# A minibinder at the C-terminal surface of phosphoserine phosphatase

An arginine stands on a helix near the C terminus of this Pseudomonadota phosphoserine phosphatase, offering a charged tip on a long aliphatic stem. Nearby lie a hydrophobic patch and a strand with accessible backbone groups.

Target sequence: MAFADFGLLVSDMDSTLINIECIDEIADIKGIKPQVAEITERAMRGELDFAAALRERVALLKGLDESALRQVYEERLRLNPGAERLLDACKRFGIKTLLVSGGFTYFTERLKADYGLDYAYANQLEIIDGKLTGRLQGDIVDAEAKKRLLIATRDALELNPGQVIAVGDGANDLPMLREAGIGVAYHAKPRVSAEADIAIEHGGLDTILRLFH

Starting binder, 65 residues: MSIVEEVREEVRRAKPGTVYRVKRKAHRVLTAFLNDPDVPYRDFNQLLEAYLEIKRKVEEVEARQ

Computed backbone of the complex, before any changes:
Amino acid sequence: MAFADFGLLVSDMDSTLINIECIDEIADIKGIKPQVAEITERAMRGELDFAAALRERVALLKGLDESALRQVYEERLRLNPGAERLLDACKRFGIKTLLVSGGFTYFTERLKADYGLDYAYANQLEIIDGKLTGRLQGDIVDAEAKKRLLIATRDALELNPGQVIAVGDGANDLPMLREAGIGVAYHAKPRVSAEADIAIEHGGLDTILRLFH
Amino acid sequence: MSIVEEVREEVRRAKPGTVYRVKRKAHRVLTAFLNDPDVPYRDFNQLLEAYLEIKRKVEEVEARQ
């Protein structure tokens, strides 16, 4: 099996392609990290679904200056180790790249532009007069949406299911990881690592390239 | 017999009653090899092919249920 036999790499953003959870960094800049964490804990206990939890956390960002997003991107966000090498290999071998995120288009669009990704999808923050309104625009990108975007992109590229690699770190990635030809867990919790096809525990994202020499 | 050869043989012999156990073993060995920098490329490739084969066998069993 060779890396060139694949046609599509799909990656989650937060804690997978990048080093941070963007919403937590935004919350830190506003000084409301405990309030955001409380909502996340309620969702983890099953008291809120993903969409409801996301809407509540975004509502707490109401009134924040748009420049906080730029600060997170420029000062806090970095690609995880090995990500650039993996993306460069995709370009060299003609493998398309899809970034899917439960995070925000502000970050995914900039990553797409800066690193030459082919496709990117995320939730859109509403910004009016340079300030976050506390609302989202459009449909929510949840776990099922990530799977649907993988399938739609694969099918539009006329690829077989076995020609897709997907990588993620969380339970919300499992539907898309299972749908891929190879699902990769990246520095993930034990359940996600056990359910993915392979797990990277210690290395960077370029560890994926070791499978396909 | 090497662990790679052992896994390949177990995958070849796997039956509907053993496919999940064999898949879990193949997954564990593949993950261990991936995270060990000293493992040769050939062992990765052979083990990955075996894993994909047992994954297909599991899917076939699930499709019949």
């Amino acid at each position: 099996m060779a890396f060139a036999d694949f046609g599509l790499l799909v990656s989650d953003m937060d804690s997978t392609l990048i080093n941070i959870e963007c919403i937590d960094e935004i919350a830190d800049i506003k000084g409301i990290k405990p309030q955001v964490a409380e909502i996340t804990e309620r969702a983890m206990r099953g008291e809120l679904d993903f969409a409801a939890a996301l809407r509540e956390r975004v509502a707490l960002l109401k009134g924040l200056d748009e420049s906080a997003l730029r600060q997170v991107y420029e000062e806090r966000l970095r690609l995880n180790p090995g990500a650039e090498r993996l993306l460069d290999a995709c370009k060299r071998f003609g493998i398309k790249t899809l970034l899917v995120s439960g995070g925000f288009t502000y970050f995914t669009e900039r990553l797409k532009a800066d690193y030459g990704l082919d496709y990117a999808y995320a939730n859109q923050l509403e910004i009016i007069d340079g300030k976050l309104t506390g609302r989202l625009q459009g449909d929510i990108v949840d776990a099922e949406a990530k799977k649907r975007l993988l399938i739609a992109t694969r099918d539009a590229l006329e690829l077989n299911p076995g020609q897709v690699i997907a990588v993620g770190d969380g339970a919300n990635d499992l539907p898309m990881l299972r749908e891929a030809g190879i699902g990769v867990a990246y520095h993930a919790k034990p359940r996600v690592s056990a359910e993915a096809d392979i797990a990277i525990e210690h290395g960077g994202l370029d560890t994926i390239l070791r499978l396909f020499h | 017999m090497s662990i790679v050869e052992e896994v390949r043989e177990e995958v070849r012999r796997a039956k509907p009653g053993t496919v999940y156990r064999v898949k879990r073993k193949a997954h564990r060995v593949l993950t261990a090899f991936l995270n060990d920098p000293d493992v040769p490329y050939r062992d990765f490739n052979q083990l990955l092919e075996a894993y994909l084969e047992i994954k297909r066998k599991v899917e076939e069993v699930e499709a019949r249920q």

Binder helix 2 initially reaches from target S193, along the I198–I200 strand, to the arginine, R210. A loop leads into helix 3, which meets target F212, I182 and D197. All structures and binding effects here come from computed models of the complex, not from measurement. Each design modifies the working design, the best so far, and is compared with it.

## The start of helix 3

The change Y41D replaces a binder tyrosine that rests against target F212 and H213 and hydrogen-bonds to the H213 backbone. Predicted binding is improved, and D41 enters the working design. The aspartate trades those contacts for a salt bridge with target R210, suggesting that a complementary charge is worth more here than an aromatic ring against the chain end.

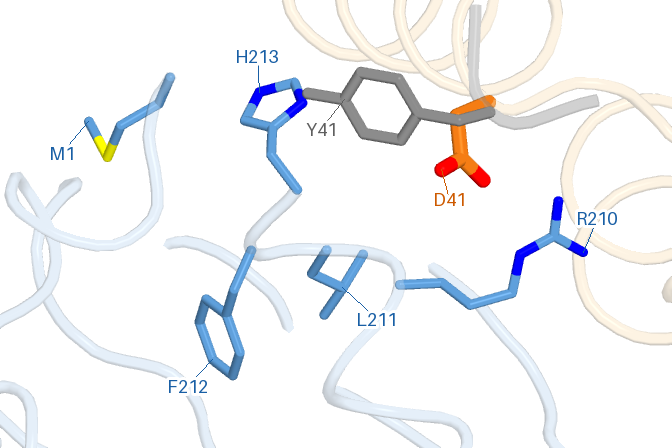
Y41D beside target M1 and R210–H213, with the old side chain gray, the new one orange and target residues blue. Throughout, dashed lines are the polar contacts of just the one model drawn; the text counts only contacts that most of the models share.

## Helix 2 and the target strand

Binder H27 lies against target A194 and D197 and hydrogen-bonds to the backbone of S193 and A196. With H27L, predicted binding is greatly reduced, so histidine stays. The model finds no reliable placement for the binder. Possibly a branched leucine fits poorly where a flat ring can lie along the target.

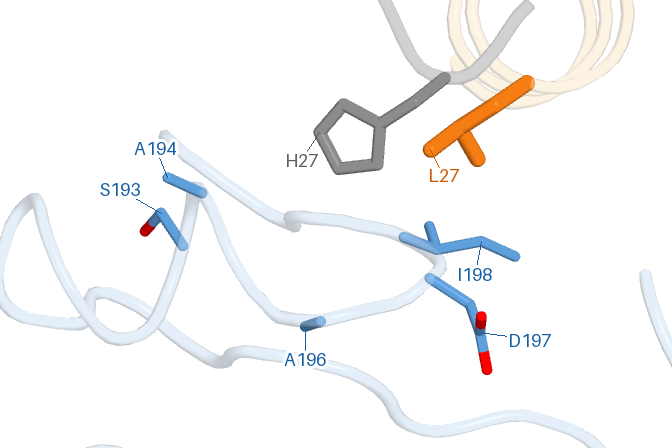
H27L with target S193, A194, A196, D197 and I198.

L30E/D36N/L48Y alters binder L30, which touches target I198; D36, whose backbone bonds to R210; and L48, which touches L211. By the model, this design is far less likely to bind, and it is set aside. No dependable complex emerges. A charge beside I198 or crowding near L211 could be responsible, but the changes cannot be separated.

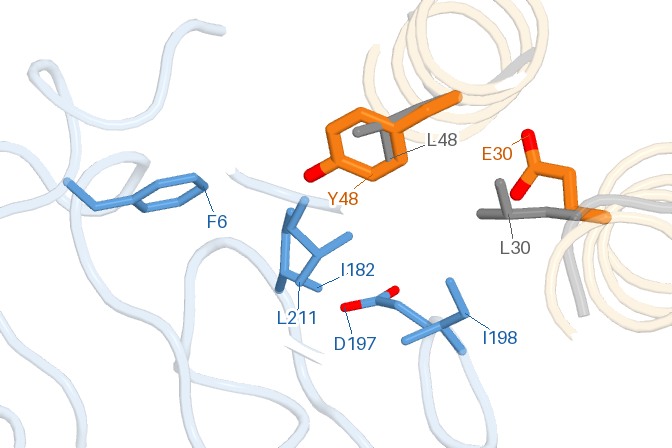
L48Y and L30E laid onto the earlier pose, with target F6, I182, D197, I198 and L211.

T31F enlarges a binder threonine in contact with target A199. The change is expected to reduce affinity sharply and is dropped. Phenylalanine reaches target A199 and E201, but binder H27 loses S193 and A194, and binder L30 loses I198. The bulky ring probably keeps helix 2 from seating along the strand.

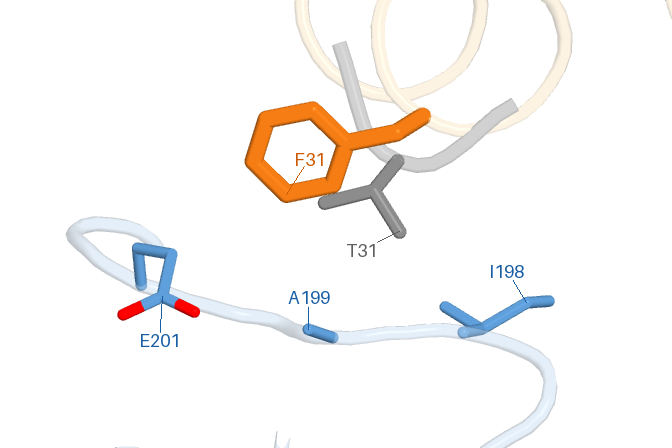
T31F beside target I198, A199 and E201.

One turn along, binder N35 hydrogen-bonds to the backbone of target A199 and E201. N35F leaves predicted binding essentially unchanged, and asparagine remains. The binder shifts: F35 meets target T207, and Y51 and L52 gain target I182, while H27 loses S193, A194 and A196. The new packing appears to offset what is lost.

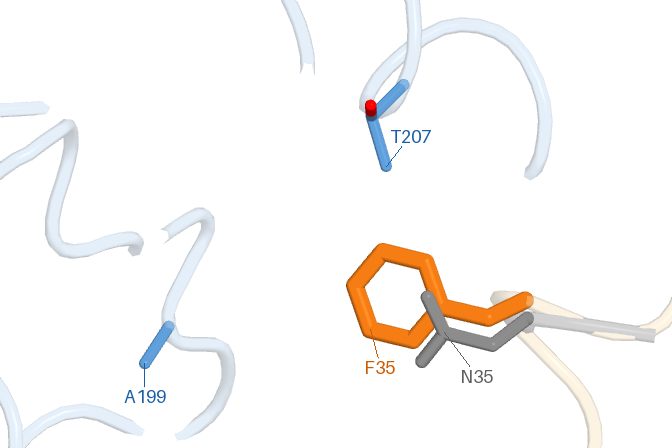
N35F with target A199 and T207, the old binder laid onto the new pose.

## Around the arginine and the target's N terminus

F44V shrinks a helix 3 side chain that leans on target R210 and L211. This is expected to enhance affinity, and V44 is carried forward. Valine keeps both partners, binder D41 settles against R210, and binder L34 and N45 gain contact with L211, although some helix 2 contacts lapse. A compact hydrophobic group seems to let its neighbours approach more closely.

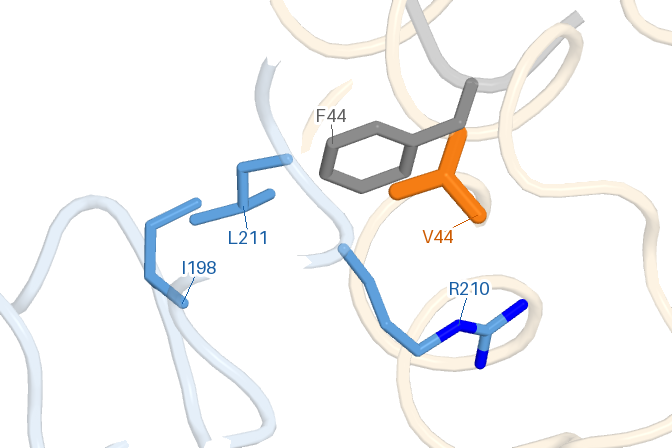
F44V with target I198, R210 and L211.

Farther along helix 3, L52R replaces a leucine nestled against target M1 and I182. Predicted binding falls steeply, so leucine is retained. Arginine preserves both contacts and adds a hydrogen bond to the target G162 backbone, so the contacts alone do not explain the result. Burying charge beside nonpolar side chains may be the cost.

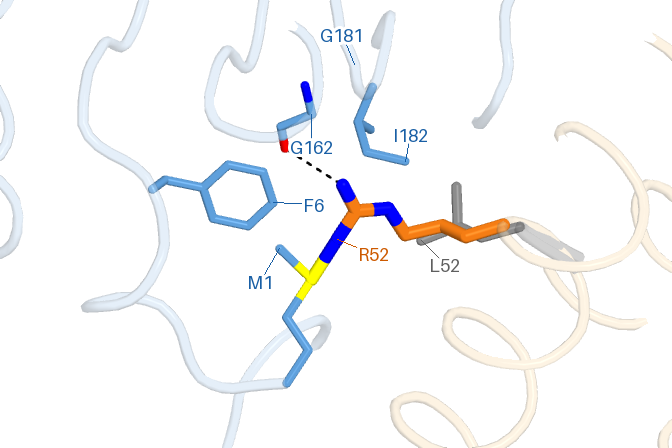
L52R among target M1, F6, G162, G181 and I182.

Binder F33, on helix 2, only grazes target R210. Adding a hydroxyl through F33Y makes no appreciable difference to predicted binding, and the change is not adopted. Tyrosine is just as peripheral, which probably leaves the hydroxyl little to contribute.

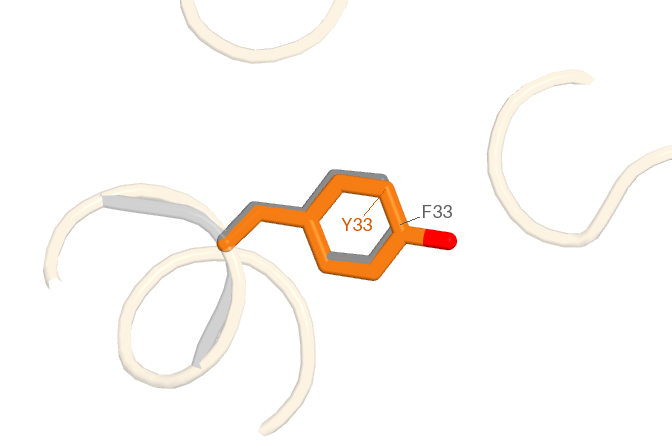
F33Y, with no target residue near enough to be drawn.

V44Y puts a phenolic ring where the binder's valine meets target R210 and L211. The model makes this design much less likely to bind, and valine stays. Tyrosine keeps both partners and hydrogen-bonds to R210, but that arginine loses its bond to the binder D36 backbone and its packing with D41. The ring apparently disturbs a better arrangement around R210.

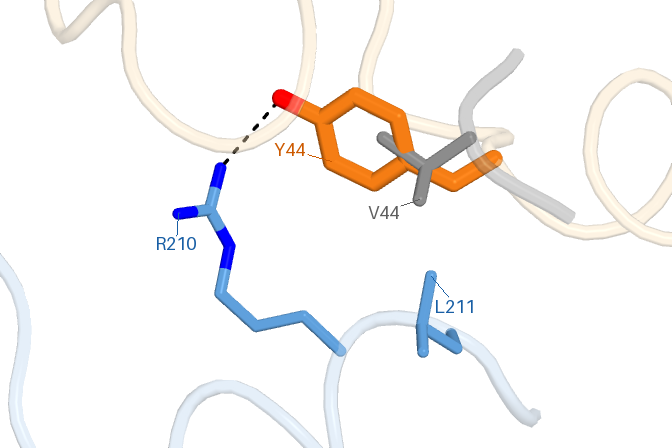
V44Y beside target R210 and L211.

With V44Q, a flexible, polar side chain replaces the same valine against target R210 and L211. Predicted binding is strongly reduced, and the working design stands. Glutamine makes only faint contact with either residue; binder L30 also loses target I198, and D36 its bond to R210. The position seems to need nonpolar character as well as small size.

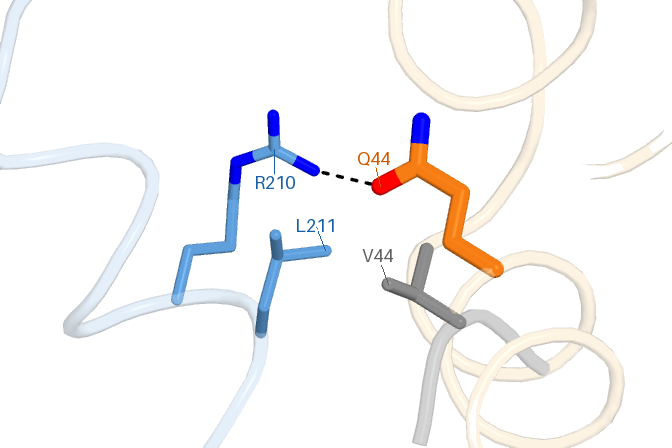
V44Q beside target R210 and L211.

E49L removes a helix 3 glutamate that hydrogen-bonds to the backbone of target M1. Expected affinity is about the same, and E49 is kept. Leucine scarcely reaches M1, while binder N45 gains a bond to the target R210 backbone. The M1 bond may be worth little, or the new one may compensate.

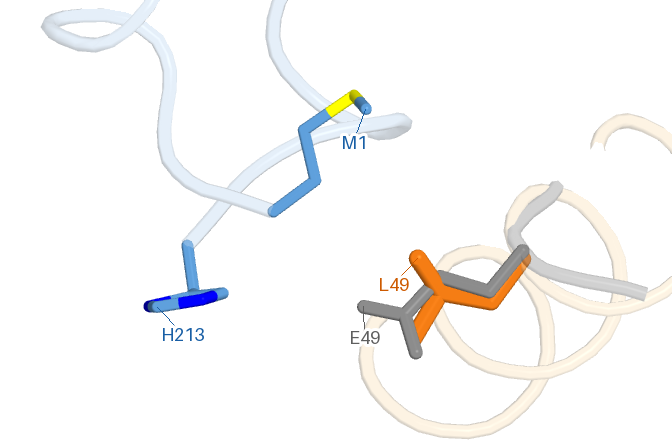
E49L near target M1 and H213.

## The binder loop and the hydrophobic patch

P37Y/V39Q/V44W changes binder P37, which brushes target R210; V39, whose backbone bonds to it; and V44, which contacts R210 and L211. A large loss of affinity is predicted, and none is retained. Y37 lies against target G203, T207 and R210, bonding to T207 and the G203 backbone, and W44 keeps valine's partners. However, Q39 loses the backbone bond, and binder D41 loses its salt bridge. Disruption around R210 is a plausible cause, though no single change can be blamed.

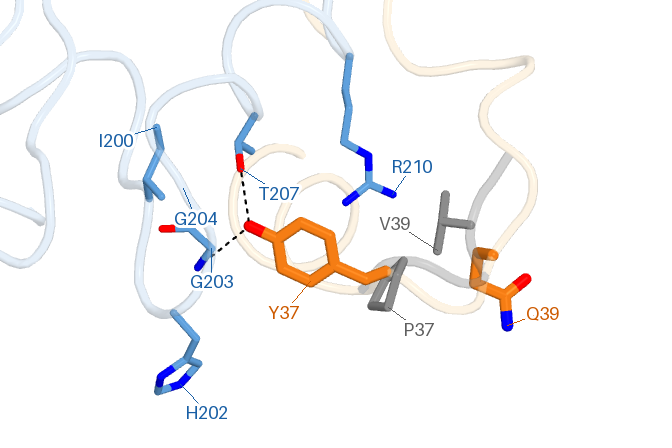
P37Y and V39Q with target I200, H202, G203, G204, T207 and R210.

L34W/L48Y/Y51A spans both contacting helices. Binder L34 touches target T207 and L211 and bonds through its backbone to R210; L48 sits against I182, L211 and F212; Y51 hydrogen-bonds to D197. Modelled binding is greatly reduced, and the design is discarded. The binder cannot be placed with confidence. Larger rings may overfill the patch while alanine forfeits the D197 bond, but their separate effects are unknown.

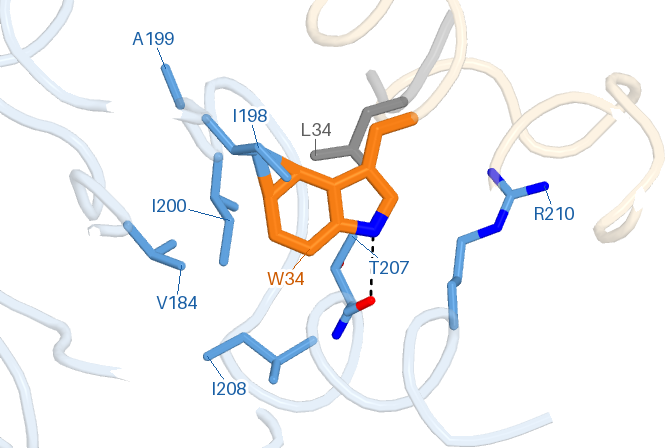
L34W with target V184, I198–I200, T207, I208 and R210.

L48H alone exchanges the binder leucine against target I182, L211 and F212 for a polar ring. Predicted binding is reduced, so L48 remains. Histidine still touches L211 and F212 and bonds to the L211 backbone, but it loses I182, and binder L52 loses M1 and I182. The hydrogen bond probably cannot repay the lost hydrophobic packing.

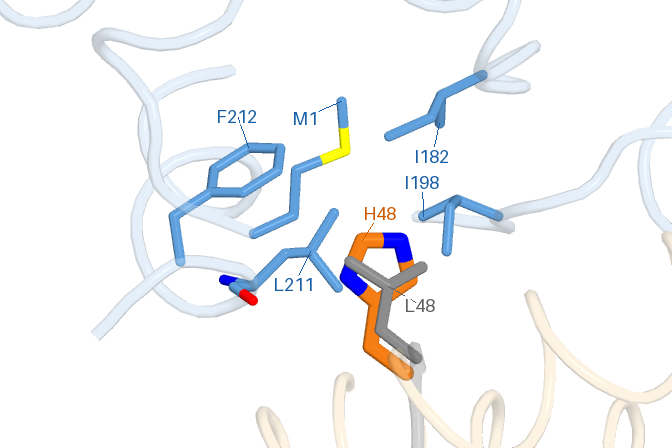
L48H among target M1, I182, I198, L211 and F212.

## The polar edges of the site

In I3E/T31N/N45Q, binder I3 on helix 1 has no lasting target contact, T31 now only skims target A199 and E201, and N45 bonds to target H213 and the backbone of M1 and L211. By the model, this design is more likely to bind, and all three changes join the working design.

N31 hydrogen-bonds to the backbone of target D197 and A199 and rests against I198, while binder H27 gains a bond to the D197 backbone. Q45 lies along target L211–H213, bonding to H213 and the backbone of R210 and F212. E3 still has no steady partner. The longer reach of the two amides may suit these backbone groups, although no change is tested alone.

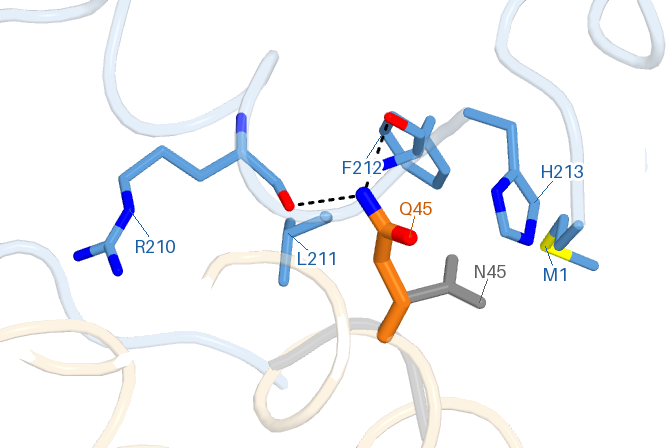
N45Q with target M1 and R210–H213.

H27F replaces the binder histidine that now contacts target A194 and D197 and bonds to the backbone of A196 and D197. Predicted binding holds roughly level, and histidine is kept. Phenylalanine preserves the packing without the hydrogen bonds. Set beside H27L, this suggests that a flat ring matters most, though the leucine design lacked the later changes, including nearby N31.

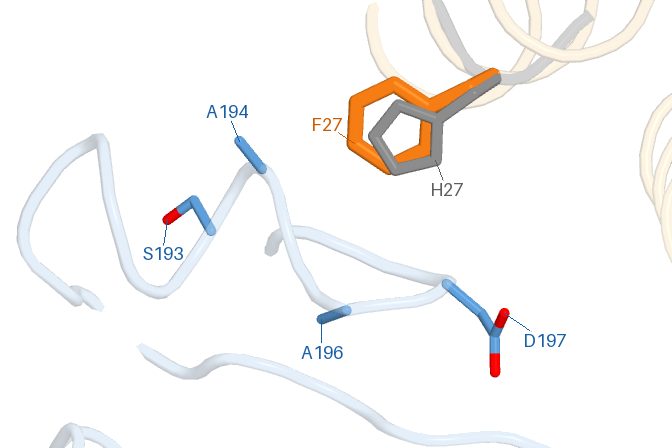
H27F with target S193, A194, A196 and D197.

E49D shortens the binder carboxylate that bonds to the target M1 backbone. Expected affinity is practically unchanged, and glutamate stays. Aspartate makes the same bond, while binder L52 loses contact with M1. As with E49L, the position appears tolerant.

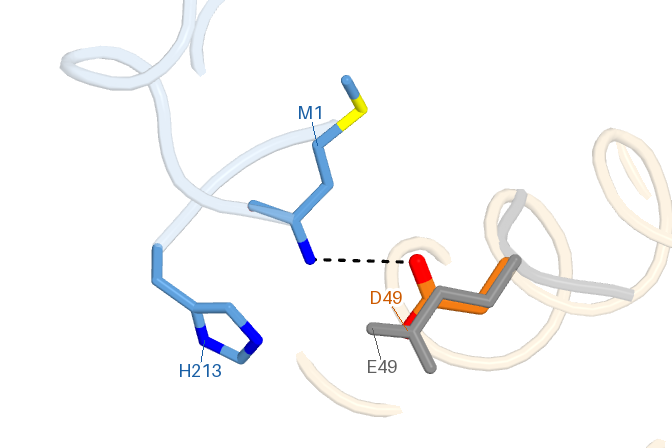
E49D near target M1 and H213.

## The whole interface

The best design overall carries I3E/T31N/Y41D/F44V/N45Q. Its predicted binding is greatly improved over the start, and its interface is modelled with confidence.

Final sequence: MSEVEEVREEVRRAKPGTVYRVKRKAHRVLNAFLNDPDVPDRDVQQLLEAYLEIKRKVEEVEARQ

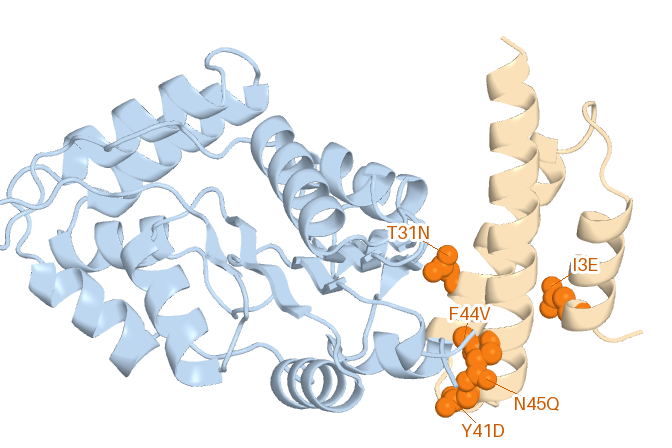
The final complex, with the target pale blue, the binder pale orange and side chains that differ from the start as orange spheres.

The predictions favor a binder that surrounds target R210 with a carboxylate at position 41 and backbone hydrogen bonds from 34, 36 and 39. On the hydrophobic patch they favor a compact valine at binder position 44 and leucines at 48 and 52; L30 and L34 also lie there, though neither is varied alone. At the edges, the favored binder has a flat ring at 27, amides at 31 and 45 that reach the target backbone, and Y51 and K55 paired with target D197. Binder positions 33, 35 and 49 tolerate the changes tried.

The models disfavor leucine at binder position 27, a bulky ring at 31, large or polar side chains at 44, histidine at 48 and arginine at 52. On this surface, an added hydrogen bond is not expected to make up for disturbing the hydrophobic packing or the contacts around R210.